The target was the UPF0102 protein FKZ61_12775 from Chloroflexota.

Target sequence: MPRDPRRSLGKTGEDLAAAHLTEAGLTILDRNWRCPAGEIDLVAQEMAPDFSRNGEPTPWLVLVEVRTRRGTHFGTALQSVTPRKQAKLREVAEHYVQQQGWTGPWRIDVVAIQMDRQGRLQAVEHIRHAVGGI

Starting minibinder sequence: QVLTPSEEAFMLMQQFWALRKKFLKTGDPKVKKALEAVNERIQKAPGVSEGEKKNYQQLFDEAMEEQAQ

Predicted complex (target, then binder):
Amino acid sequence: MPRDPRRSLGKTGEDLAAAHLTEAGLTILDRNWRCPAGEIDLVAQEMAPDFSRNGEPTPWLVLVEVRTRRGTHFGTALQSVTPRKQAKLREVAEHYVQQQGWTGPWRIDVVAIQMDRQGRLQAVEHIRHAVGGI
Amino acid sequence: QVLTPSEEAFMLMQQFWALRKKFLKTGDPKVKKALEAVNERIQKAPGVSEGEKKNYQQLFDEAMEEQAQ
């Protein structure tokens, strides 16, 4: 079957992660946000229970690290974030939170995207609260 | 009054991070026991995916190794 480059096609892992988050009911606020300490791939918001506040539905800021693999390697993107990466992600997230003046709860999630060679989605793993925030 | 699987997962994850932070700071055996219990509940919770269960088990193991130093 002939390929048509204009129809292909290729979604980035970030595009696939953003689509996943939107389908899950989150609203995307920022992409590729940068500061001197590093970068955040996606920032989103959702209404979710805050059990530090008796389970009241509360707006949560969700900072998202996207991990992408392409090819036939199934499942290898699912390992937890190392302590060093956890600390870096937290540092950058705190800069975002402070710069935005956010006073509510926030968390860091990881979305792992597995794609085939044509950039088609093969698997999504969404790890909520992958790094401790508050 | 009854938590959905998703709400239970959020509750356990929030408890896990609070207890893990306190355990790493203090090494308190009572906090260790509470963290163990929350991790066990996470591993059995229908609202937690298999990938999430692996993630939390690794985070639990890392906390135990760090305090054993």

All structures, and the effect of each change on binding, were computed rather than measured.

## Design 1: R20E and E52D

When R20E and E52D were modeled in the starting binder, the first parent, the complex was greatly destabilized. Binder R20 had only grazed target Q86, whereas E52 had packed against target I127, hydrogen-bonded to the R128 backbone and formed a salt bridge with R128. Aspartate may be too short to do this, but the variant could not be placed reliably, so the cause remained uncertain. Neither change was kept.

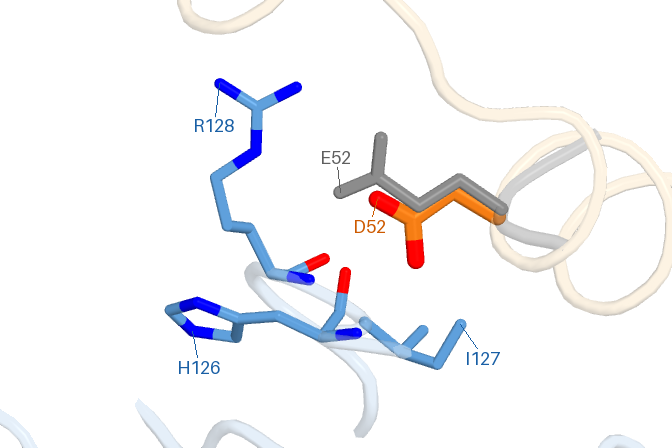
E52D overlaid on the parent's pose near target H126, I127 and R128, with the old side chain gray, the new one orange and target residues blue. Here and below, any dashes link polar atoms that lie close in one sampled model; the description keeps to bonds found in a majority of the models.

## Design 2: Q14W and G51Y

If Q14W and G51Y were made, binding would probably be severely compromised. Binder Q14 had hydrogen-bonded to the backbone of target P49 and F51; tryptophan merely lay against F51 and S52. Binder Y51 reached target E125. Lost hydrogen bonds or added bulk could have been responsible, and the parent stayed.

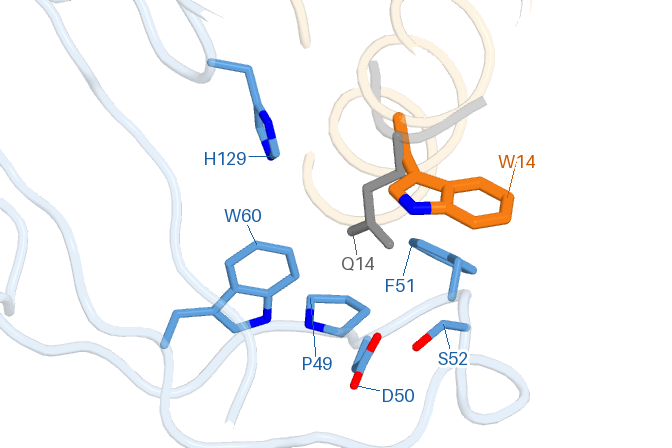
Q14W beside target P49, F51, S52 and W60.

## Design 3: S49V and Q58M

With S49V and Q58M in the binder, predicted affinity fell. Binder position 49 scarcely met the target in either form. M58 still rested on target S80 but lacked glutamine's hydrogen bond to it, a plausible cost. Both changes were dropped.

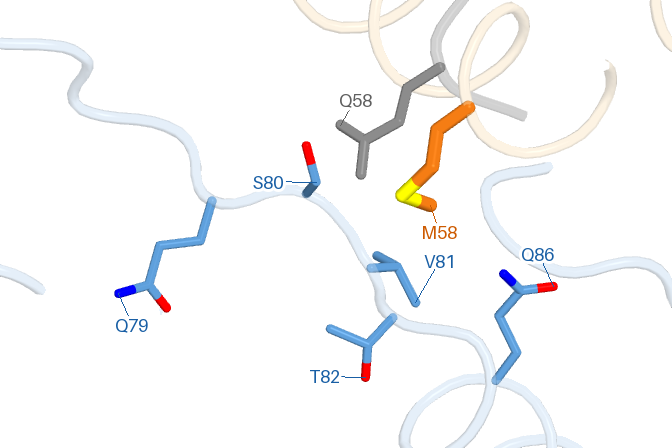
Q58M near target S80, V81 and T82.

## Design 4: Q14Y and W17Q

When Q14Y and W17Q were modeled, the complex was strongly destabilized. Binder Y14 lost glutamine's bonds to the target backbone. Q17 preserved tryptophan's bond to the target H129 backbone but not its packing on H129 and V131, and the binder shifted. Either loss could have mattered, and the pair was discarded.

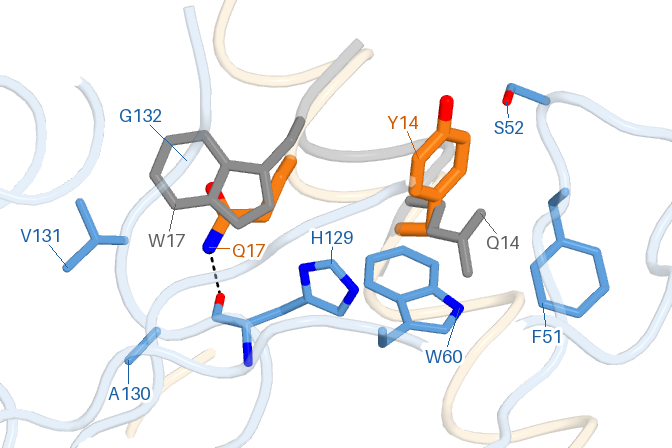
Q14Y and W17Q with target F51, W60, H129, V131 and G132.

## Design 5: L59Q

The prediction for L59Q was improved binding. Binder L59 had only brushed target Q86 and A130. Glutamine hydrogen-bonded to Q86 and the A130 backbone, suggesting that its amide satisfied polar groups that leucine could not. This design became the parent.

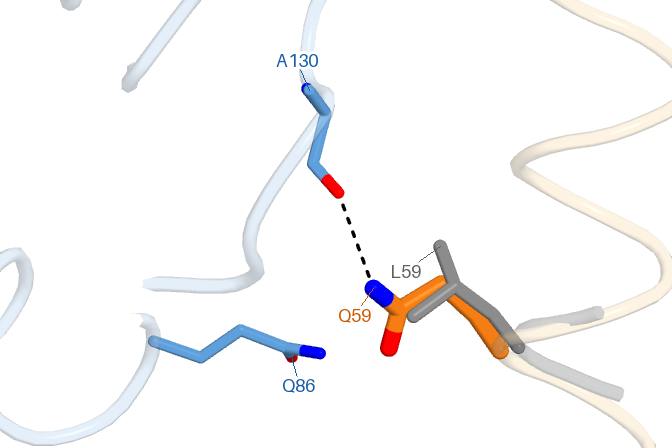
L59Q with target Q86 and A130.

## Design 6: N55D

Putting N55D into the binder sharply lowered predicted affinity. Binder N55 had packed against target I127, and the variant yielded no trustworthy binding geometry. Aspartate is nearly the same size as asparagine, so the likely problem was a charge beside a nonpolar side chain. The parent was retained.

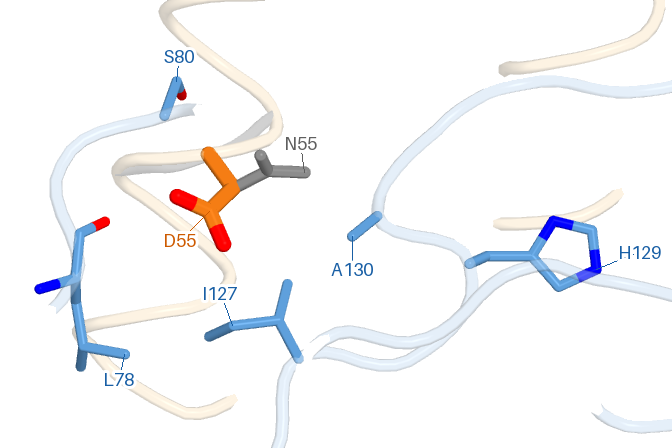
N55D overlaid on the parent's pose near target L78, I127 and A130.

## Design 7: E52A and Q58M

Modeling E52A and Q58M left the complex far less stable. Alanine gave up glutamate's hold on target I127 and R128, and the backbone of binder G47 also lost its bond to R128. M58 no longer engaged target S80. Both changes may have contributed, and neither went forward.

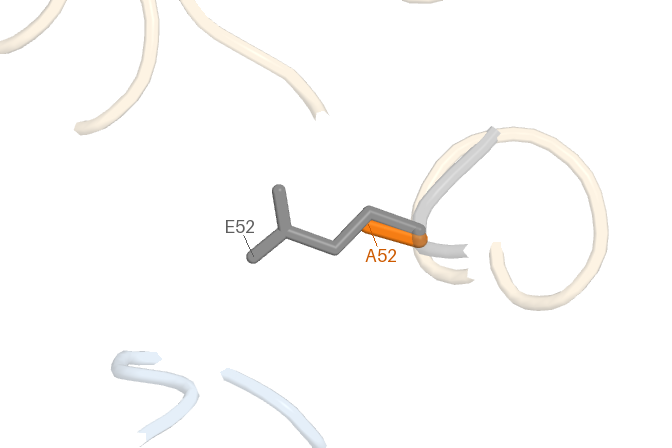
E52A, with the parent binder overlaid on the new pose and no target residue near enough to draw.

## Design 8: N55H

If N55H were made, binding would probably be improved. Histidine maintained the packing on target I127, extended it to A130 and hydrogen-bonded to the A130 backbone. A larger, usually neutral ring apparently suited this site where aspartate had not. Elsewhere, binder S6 gained a hydrogen bond to target R128. N55H joined L59Q in the parent.

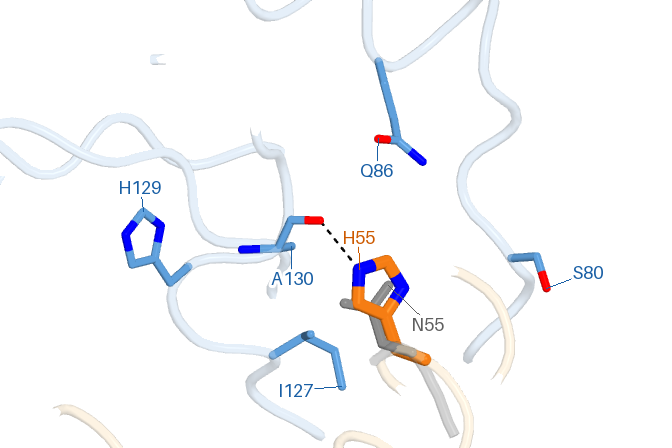
N55H beside target I127, H129 and A130.

## Design 9: M13F

With M13F in the binder, predicted affinity roughly held. Both side chains leaned on target R128, so the aromatic ring found no new partner, while binder F10 lost contact with target W60 and H129. The parent kept M13.

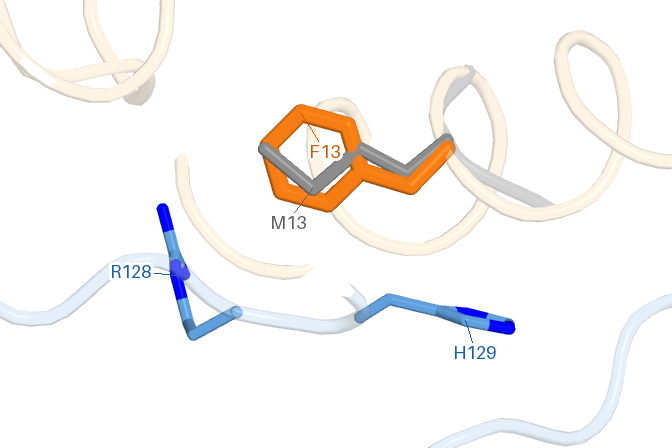
M13F next to target R128 and H129.

## Design 10: F10D and E52M

When F10D and E52M were modeled, the complex was greatly destabilized. Binder D10 exchanged phenylalanine's packing on target W60, R107 and H129 for a salt bridge with R128. M52 still touched target I127, but glutamate's bonds to R128 disappeared, as did those from binder S6 and G47. The new salt bridge apparently could not replace that network, and the design was set aside.

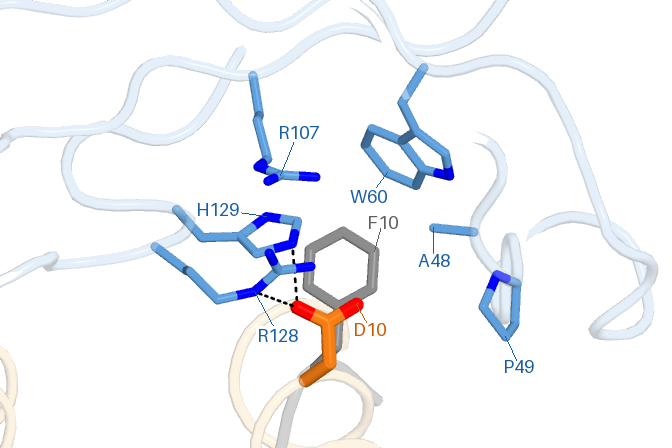
F10D among target W60, R107, R128 and H129.

## Design 11: E52Q and Y56W

Making E52Q and Y56W was expected to compromise binding severely. Despite its similar shape, binder Q52 made neither of glutamate's bonds to target R128. W56 lay against target H129 without tyrosine's hydrogen bonds to the R128 and H129 backbone. Both seemingly conservative changes thus removed polar contacts with the same target loop, and both were rejected.

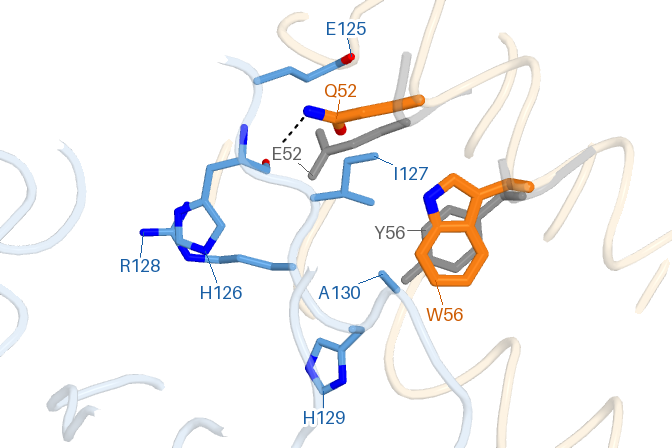
E52Q and Y56W along target I127, R128 and H129.

## Design 12: M11K

When M11K was put into the binder, computed affinity stayed about the same. Lysine packed against target F51 as methionine had, probably because its long hydrocarbon stem offered a similar surface. M11 remained in the parent.

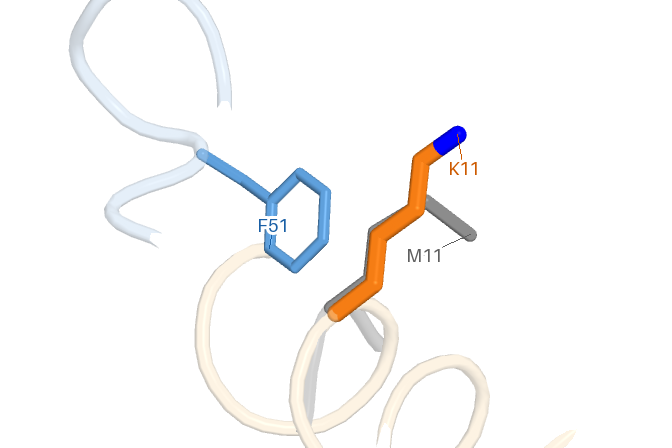
M11K against target F51.

## Design 13: F10D and G51A

When F10D and G51A were modeled, the complex was stabilized. With binder E52 still in place, D10 formed a salt bridge with target R107 and both hydrogen-bonded to and packed on H129, though it sat near the like charge of E46. Binder A51 packed against target E125, replacing glycine's backbone hydrogen bond.

Neither change was tested alone, so the credit could not be divided. The result did suggest that losing E52 had been the main problem in design 10. Both changes entered the parent.

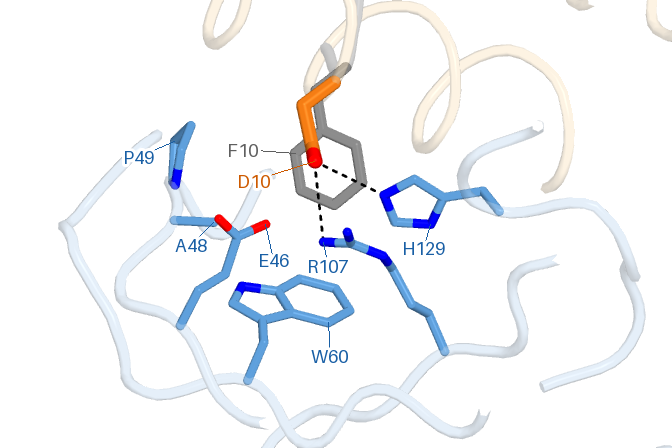
F10D among target E46, R107 and H129.

## Design 14: E52K and K54M

If E52K and K54M were made, binding would probably be much weaker. Binder position 54 had no lasting target contact before or after. K52 put a positive charge where glutamate had paired with target R128; the binder moved, and its S6 also lost hold of that arginine. Charge reversal was the likelier cause, and the parent stood.

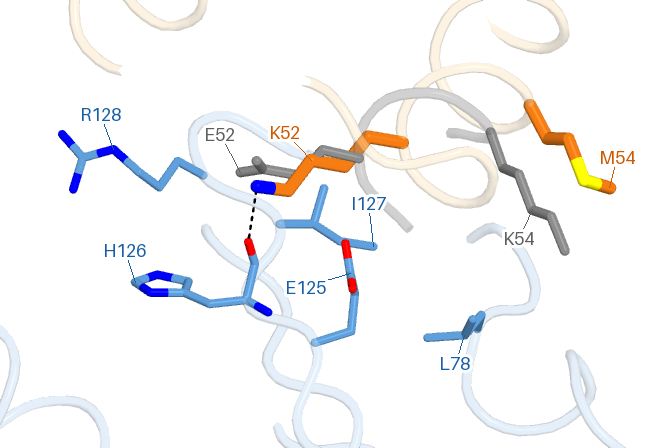
E52K and K54M near target E125, I127 and R128.

## Design 15: E7D

With E7D in the binder, predicted affinity was essentially unchanged. Either acid rested on target P49, so side-chain length seemed to matter little here. The change was not adopted.

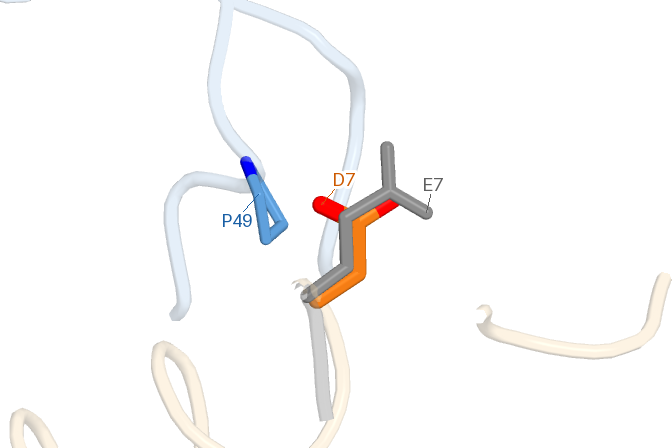
E7D beside target P49.

## Design 16: M11I and Q59L

When M11I and Q59L were modeled, the complex was largely unaffected. Binder I11 retained contact with target P49 and F51 but not G55. Binder Q59 had by now lost the hydrogen bonds seen in design 5, which may explain why restoring leucine was tolerated. Neither change was kept.

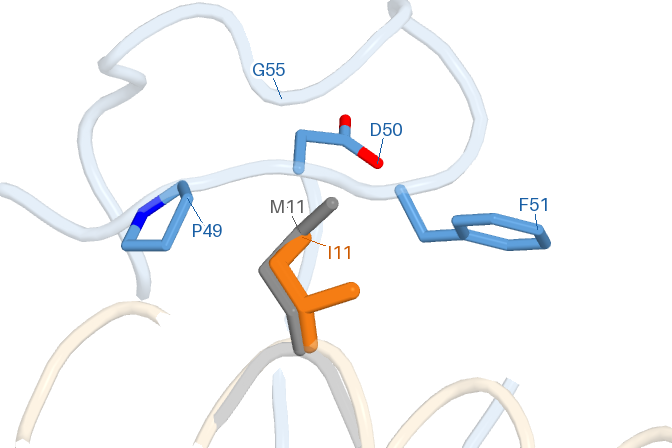
M11I with target P49, F51 and G55.

## What the predictions favored

Design 13, carrying F10D, G51A, N55H and L59Q, was the best overall. It was predicted to bind far better than the starting binder, and its interface was modeled with confidence.

Final sequence: QVLTPSEEADMLMQQFWALRKKFLKTGDPKVKKALEAVNERIQKAPGVSEAEKKHYQQQFDEAMEEQAQ

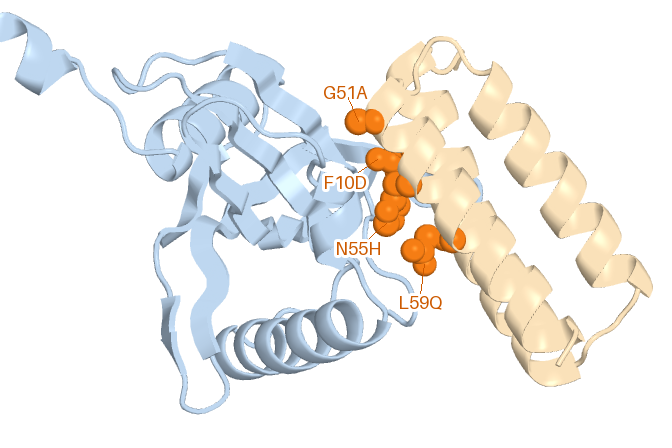
The final complex, with the target pale blue, the binder pale orange and side chains that differ from the start as orange spheres.

The predictions favored a binder that gripped the target from I127 to G132, with hydrogen bonds to its backbone. Binder position 52 called for glutamate, paired with target R128: every design replacing it fared far worse, although each carried a second change. Binder Y56 and W17 bonded to the same loop, while Q14 held the backbone at target P49 and F51. The evidence for these also came from paired changes.

Histidine was the preferred residue at binder position 55, combining packing with a hydrogen bond. Aspartate at 10, facing target R107, was favored together with alanine at 51 and with E52 intact. Glutamine at 59 helped when introduced but later seemed dispensable. Binder positions 7, 11 and 13 tolerated substitutes that preserved packing.

The predictions argued against a negative charge at binder position 55, against shortening, neutralizing or reversing E52, and against trading the hydrogen bonds of Q14, Y56 or Q58 for bulk or nonpolar contact.